Target, a WXG100 family type VII secretion target from Campylobacterales: MAMVHNNPDSMERFANDLRRFIDEIQNALNSLNGAYVALGEDWQDNKRVEFDENMIGISHSISRFSNYADESIHYILRKATELRQYQGS

Starting nanobody: EVQLVESGGGLVQPGGSLTLSCAASGSTSSIYAMAWYRQAPGKKRELVAEITKGGSTEYMDSVKGRFTISRDNAKNSVYLQMNSLRAEDTAVYYCAAFVPRNPFLFTRHWGQGTLVTVSS

Folding the sequences together gives this model.
């Protein structure tokens, strides 16, 4: 950032919030997968095919976001640790 | 199922070039995307480049402009052209295939890896 004003405690809180957010997304996807499996017996038309194709793309994008978020969490936590060491804790 | 075979790794000098190849076999029509990952000793495996079956590409920032991912649908193959190689590019490179089991779940298939060493 152009203005360096970093608070390790705030950074750590955000990293924890982001971890919870990713966990909630995974739980929601798992639940929707369960409902989708049950639904597969009750919905069979061209719109189902269209839904599947679009949802594959969306699920791939969510997987990519989850990977990016995990890398961001690791960076933020490492940086917070480094800042505490330089700031004298 | 899907099997992936990488080739093209080796020893190269800084500034040199290498082409990695990954041939997919088996249930290849089910593959949504193919990617190259790399893992250096003591580091996490990280995405290097990815290409979807629709042709959309993505690269990690440190390789943009130096690496190019491409695909040959007829051969079910993906390639990574690596130019202007640096010591920090030294890693085992893994091919990966992303295969939907249903619209909400992907199975990730890995190759065995091919070693790229960049040293003078």
């Amino acid at each position: 950032m152009a203005m360096v004003h970093n608070n390790p405690d705030s950074m750590e809180r955000f990293a924890n919030d982001l971890r919870r957010f990713i966990d909630e997304i995974q739980n929601a996807l798992n639940s929707l997968n369960g409902a989708y499996v049950a639904l597969g017996e009750d919905w069979q038309d061209n719109k189902r095919v269209e839904f599947d194709e679009n949802m594959i793309g969306i699920s791939h994008s969510i997987s990519r976001f989850s990977n990016y978020a995990d890398e961001s969490i690791h960076y933020i936590l490492r940086k917070a640790t480094e800042l505490r060491q330089y700031q004298g804790s | 199922e899907v099997q992936l075979v990488e080739s093209g790794g080796g020893l190269v000098q800084p500034g040199g070039s290498l082409t990695l190849s990954c041939a997919a076999s088996g249930s290849t029509s089910s593959i949504y995307a193919m990617a190259w990952y790399r893992q250096a000793p003591g580091k996490k495996r990280e995405l290097v480049a990815e290409i979807t079956k629709g042709g959309s590409t993505e690269y990690m920032d440190s390789v943009k402009g130096r690496f190019t991912i491409s695909r040959d649908n007829a051969k079910n193959s993906v390639y990574l052209q690596m130019n202007s190689l640096r010591a920090e590019d030294t890693a085992v490179y893994y091919c990966a295939a992303f295969v939907p089991r249903n619209p909400f779940l992907f199975t990730r298939h890995w190759g065995q890896g091919t070693l790229v060493t960049v040293s003078s």

The site is helical. A largely hydrophobic patch, including target Leu32, Tyr36, Phe51, Met55 and Ile56, receives the nanobody's CDR3, while target His60 and Arg64 meet glutamates from CDR2. Numbering is sequential along each chain and follows no antibody scheme. All structures and binding outcomes here come from computation, not experiment. Each variant is compared with the parent sequence, the best design up to that point.

## Variant 1: Tyr32, Thr52, Phe104

The binder substitutions are Tyr32 to Arg, Thr52 to Asn and Phe104 to His. Tyr32 in CDR1 lies against target Ile56 and His60, Thr52 grazes that histidine, and Phe104 sits in the hydrophobic patch. Predicted affinity decreases sharply, and no reliable pose emerges. Trading nonpolar surface for polar groups is a plausible cause.

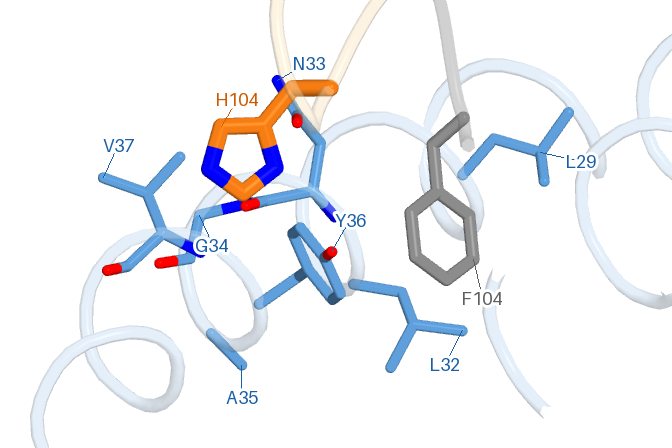
Phe104 to His overlaid on the parent pose near target Leu32, Asn33 and Tyr36, with the old side chain gray, the new orange and the target blue. Dashes in these pictures mark polar contacts in a single prediction; the text goes by what most predictions agree on, which may be fewer bonds.

## Variant 2: Pro103, Phe106

CDR3 takes Pro103 to Asn and Phe106 to Asn. The proline contacts target Tyr36, Asp52, Met55 and Ile56, and the phenylalanine covers target Ile56, Ser59 and His60. The pair comes out far behind in the prediction. The binder cannot be placed with confidence, perhaps because small amides cover this surface poorly.

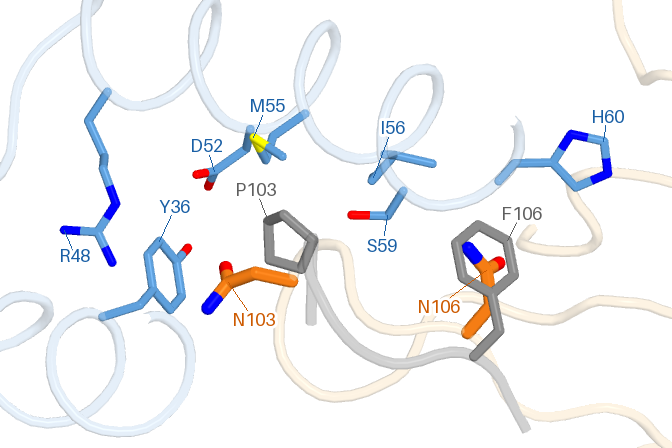
Pro103 to Asn and Phe106 to Asn on the parent pose, near target Tyr36, Ile56 and His60.

## Variant 3: Ala33, Glu50, Asn102

This variant combines Ala33 to Val, Glu50 to Arg and Asn102 to Trp. Ala33 skims target His60, Glu50 bonds to target His60 and Arg64, and Asn102 hydrogen-bonds to target Asn33. Together they are predicted to be very harmful, leaving the pose unresolved. Repulsion between the new arginine and target Arg64 may contribute.

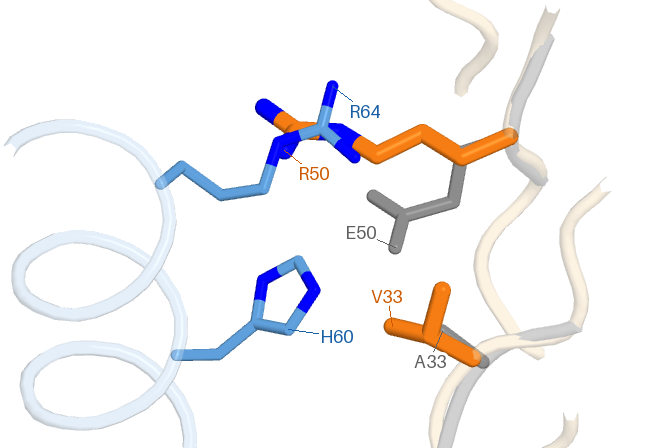
Glu50 to Arg and Ala33 to Val on the parent pose, beside target His60 and Arg64.

## Variant 4: Leu105

Leu105 to Gln changes a CDR3 residue that only brushes target Asn33. Predicted affinity increases, and Gln105 joins the parent sequence. The glutamine makes fuller contact with that asparagine, and its amide probably suits the polar rim of the patch better than leucine does.

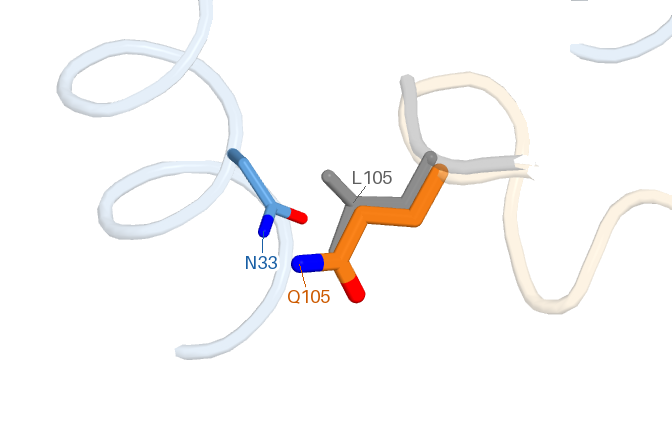
Leu105 to Gln beside target Asn33.

## Variant 5: Glu50, Pro100, Phe104

Glu50 to Tyr, Pro100 to Leu and Phe104 to Ser alter residues that meet, respectively, target His60 and Arg64, target Ile56, and the hydrophobic patch. The set is predicted to impair binding severely. There is no dependable pose, but losing both a salt bridge and a large nonpolar side chain could explain it.

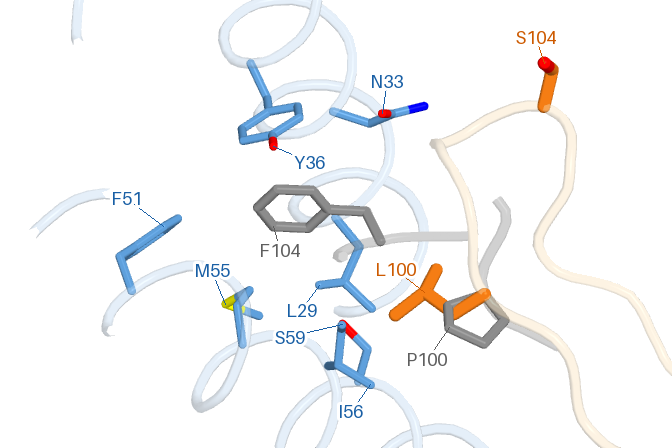
Phe104 to Ser and Pro100 to Leu on the parent pose, near target Tyr36, Met55 and Ile56.

## Variant 6: Tyr32, Glu50, Asn102

Next come Tyr32 to Leu, Glu50 to Arg and Asn102 to Pro. The tyrosine touches target Ile56, Gly57 and His60, the glutamate pairs with target Arg64, and the asparagine bonds to target Asn33. Predicted affinity decreases steeply, with no convincing complex. Charge reversal is again suspect, though proline may also distort CDR3.

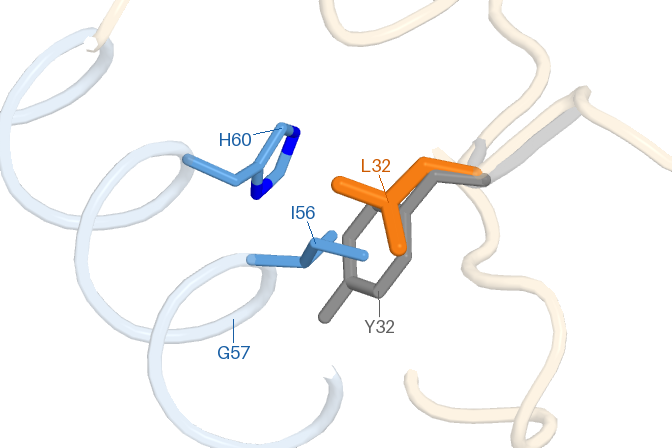
Binder Tyr32 to Leu on the parent pose, against target Ile56, Gly57 and His60.

## Variant 7: Phe104

Phe104 to Leu replaces the ring lying among target Leu32, Asn33, Tyr36, Phe51 and Met55. It comes out behind in the prediction. Leucine keeps most of these neighbors but misses target Phe51, and binder Tyr32 loses target Gly57. The smaller side chain seems to fill the patch less well.

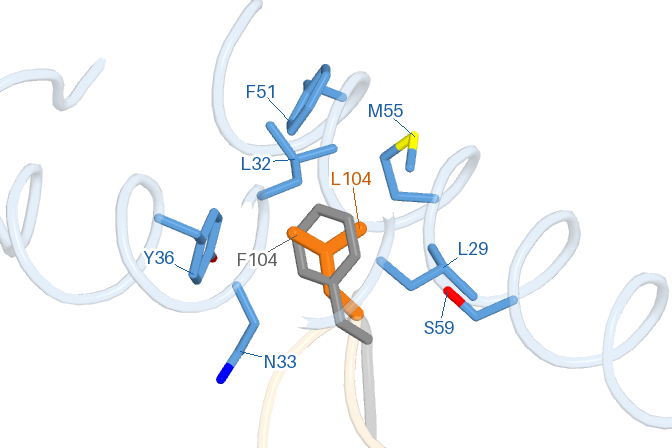
Phe104 to Leu among target Leu32, Tyr36, Phe51 and Met55.

## Variant 8: Tyr32

Tyr32 to Thr changes the binder residue spanning target Ile56, Gly57 and His60. On its own, it is predicted to be very harmful. Threonine scarcely reaches the histidine, and binder Pro103 also loses target Ile56, suggesting that the tyrosine both covers the helix and helps seat CDR3.

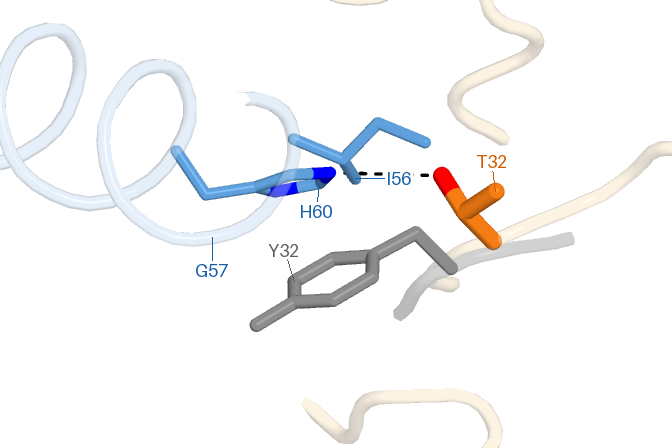
Tyr32 to Thr beside target Ile56, Gly57 and His60.

## Variant 9: Pro103, Phe106

Pro103 to Leu comes with Phe106 to His. The proline occupies the hydrophobic patch, and the phenylalanine rests on target Ile56, Ser59 and His60. The pair is predicted to improve binding, and both are carried forward.

Leu103 keeps the backbone hydrogen bond to target Ser59 and reaches target Phe51, which binder Phe104 gives up. His106 hydrogen-bonds to target Ser59 and the backbone of Ile56 and His60. Elsewhere, binder Phe98 gains target Arg64, while binder Asn102 loses its hydrogen bond. Better filling by leucine is plausible, but neither substitution is isolated.

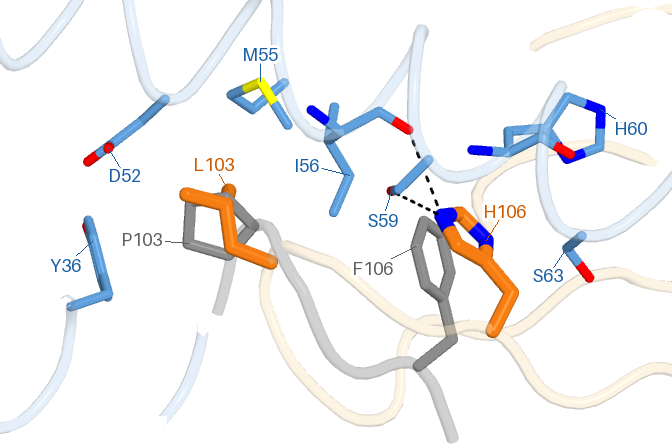
Pro103 to Leu and Phe106 to His along target Tyr36, Met55, Ile56, Ser59 and His60.

## Variant 10: Lys53, Phe98, His106

The substitutions are Lys53 to Ser, Phe98 to Tyr and His106 to Phe. Lys53 has no persistent partner, Phe98 leans on target His60 and Arg64, and His106 makes the hydrogen bonds just described. This variant comes out ahead in the prediction and becomes the parent sequence.

Ser53 also lacks a lasting contact, Tyr98 keeps the same neighbors, and Phe106 covers target Ile56, Ser59, His60 and Ser63. The histidine's hydrogen bonds appear dispensable, but the contacts do not reveal which change brings the gain.

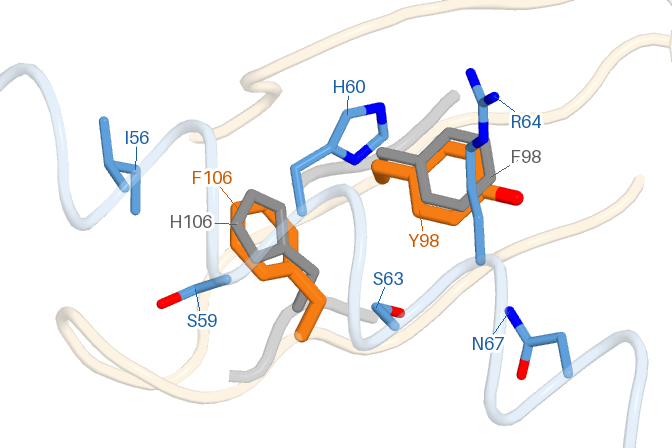
His106 to Phe and Phe98 to Tyr near target Ile56, His60, Ser63 and Arg64.

## Variant 11: Phe106

Phe106 to Asn exchanges the ring over target Ile56, Ser59, His60 and Ser63 for an amide. Predicted affinity decreases greatly. Asn106 hydrogen-bonds to target Ser63, but the ring's contacts disappear, as does a salt bridge from binder Arg108 to target Glu71. The new bond apparently cannot replace broad coverage of the helix.

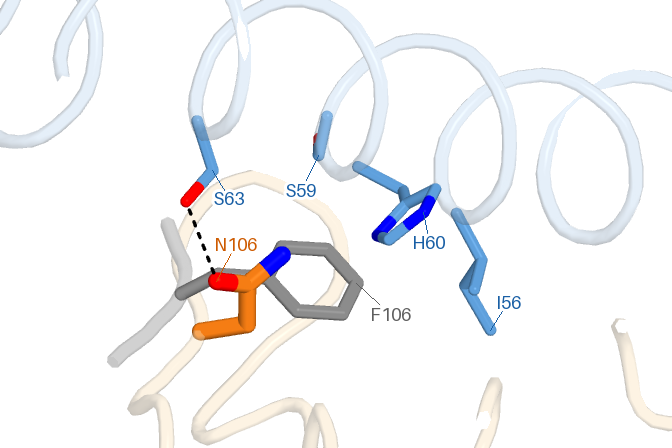
Phe106 to Asn facing target Ile56, Ser59, His60 and Ser63.

## Variant 12: Glu58, Leu103, Phe104

Here Glu58 to His accompanies Leu103 to Thr and Phe104 to Leu. The glutamate forms a salt bridge with target Arg64, and the others fill the hydrophobic patch. The prediction puts this variant far behind, with an uncertain pose. Removing a charge and shrinking residue 103 probably compound the cost of Leu104.

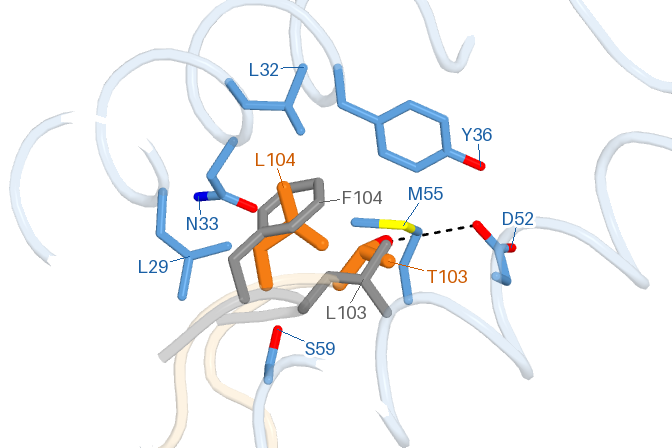
Phe104 to Leu and Leu103 to Thr near target Leu32, Tyr36, Asp52 and Met55.

## Variant 13: Phe104

Phe104 to Met replaces a ring that now contacts target Leu29, Leu32, Asn33, Tyr36 and Met55. It is predicted to impair binding strongly. Methionine keeps all those neighbors, although binder Gln105 loses target Leu29, so contacts explain little of the drop. A flexible chain may fit less snugly than a rigid ring.

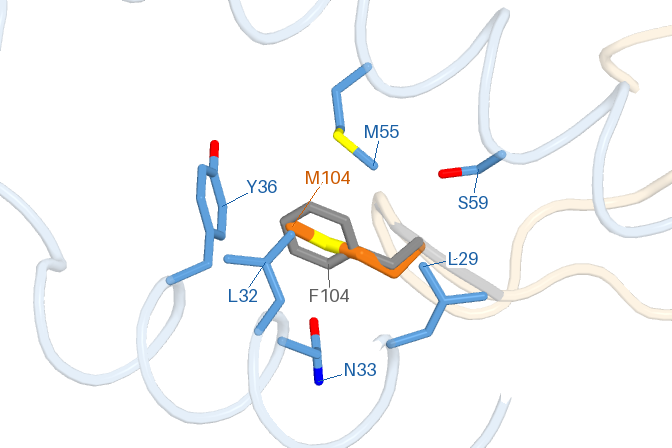
Phe104 to Met among target Leu29, Leu32, Tyr36 and Met55.

## Variant 14: Tyr32, Arg108

Tyr32 to Leu is paired with Arg108 to Lys. The tyrosine meets target Ile56 and His60, while the arginine lies along target Asn67 and pairs with target Glu71. The combination is predicted to be very harmful and yields no trustworthy pose. Lysine preserves the charge, so the lost ring is the likelier cause, though shorter reach could matter.

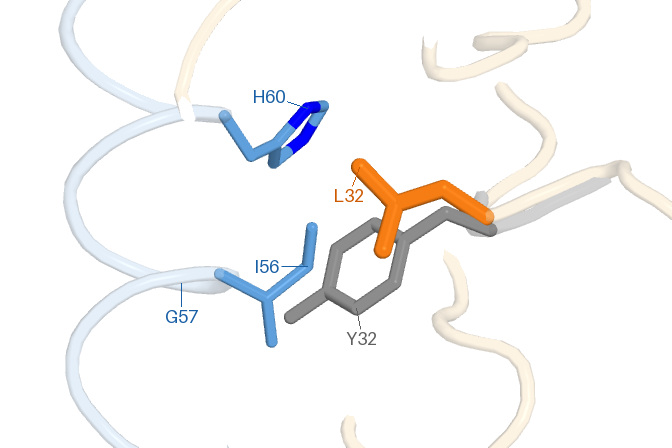
Binder Tyr32 to Leu on the parent pose, near target Ile56, Gly57 and His60.

## Variant 15: Phe104

Phe104 to Trp enlarges the ring set among target Leu29, Leu32, Asn33, Tyr36 and Met55. Predicted affinity decreases. Tryptophan retains these contacts and adds target Phe51, so lost neighbors cannot explain the result. The indole may be too bulky to sit comfortably beside binder Leu103.

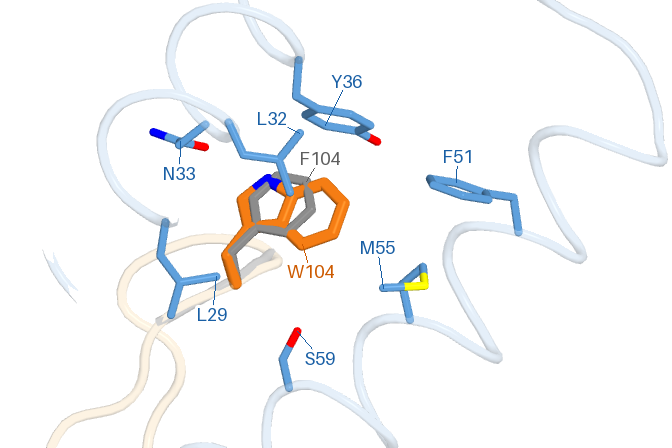
Phe104 to Trp among target Leu29, Tyr36, Phe51 and Met55.

## Variant 16: Phe104, Gln105

Phe104 to Thr comes with Gln105 to His. The phenylalanine fills the patch, and the glutamine now hydrogen-bonds to target Gln26 and touches target Leu29. The variant comes out far behind in the prediction, without a well-defined pose. Threonine is probably too small here, and the histidine's share is unknown.

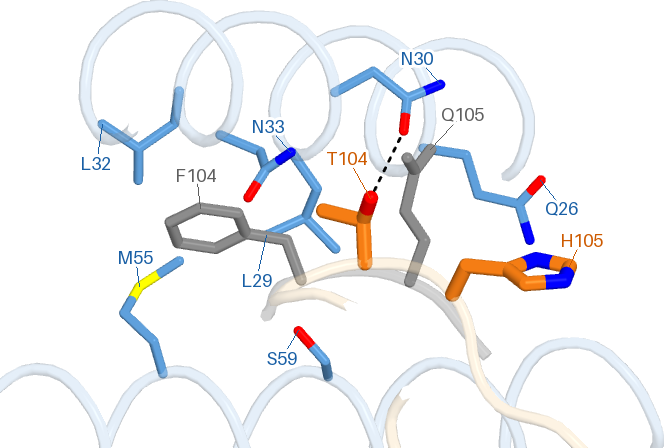
Phe104 to Thr and Gln105 to His near target Gln26, Leu29, Asn33 and Met55.

## What the target wants

The best design is variant 10, predicted to bind far better than the start. It carries Lys53 to Ser, Phe98 to Tyr, Pro103 to Leu and Leu105 to Gln.

Its sequence: EVQLVESGGGLVQPGGSLTLSCAASGSTSSIYAMAWYRQAPGKKRELVAEITSGGSTEYMDSVKGRFTISRDNAKNSVYLQMNSLRAEDTAVYYCAAYVPRNLFQFTRHWGQGTLVTVSS

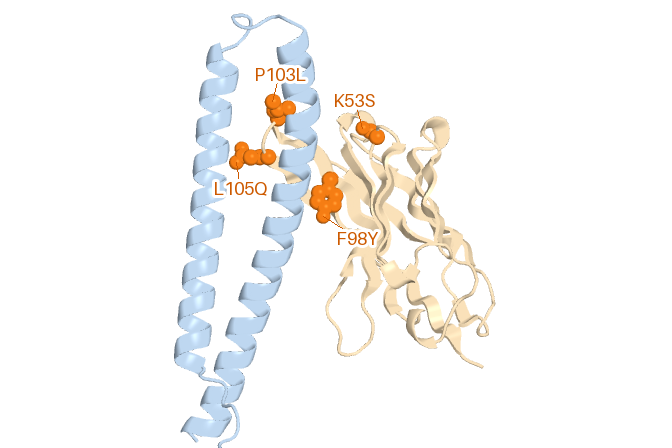
The final complex, with the target pale blue, the binder pale orange and side chains that differ from the start as orange spheres.

The predictions favor a hydrophobic CDR3 tip in the patch around target Tyr36 and Met55. Binder position 104 prefers phenylalanine to leucine, methionine or tryptophan, which suggests that shape matters as well as hydrophobicity. Leucine fits at 103, although its gain is shared with another substitution, and glutamine is favored over leucine at 105 on the rim.

Along target Ile56 to Arg64, the models favor rings: binder Tyr32, Phe106 (histidine also appears in an improved variant) and, less certainly, Tyr98. The best design also keeps complementary charges, with binder Glu50 and Glu58 facing target Arg64 and binder Arg108 facing target Glu71, though none is tested alone.

The predictions argue against small polar residues at binder positions 32 and 106. On the weaker evidence of combined substitutions, they also disfavor such residues at 103 and 104, and a positive charge at 50.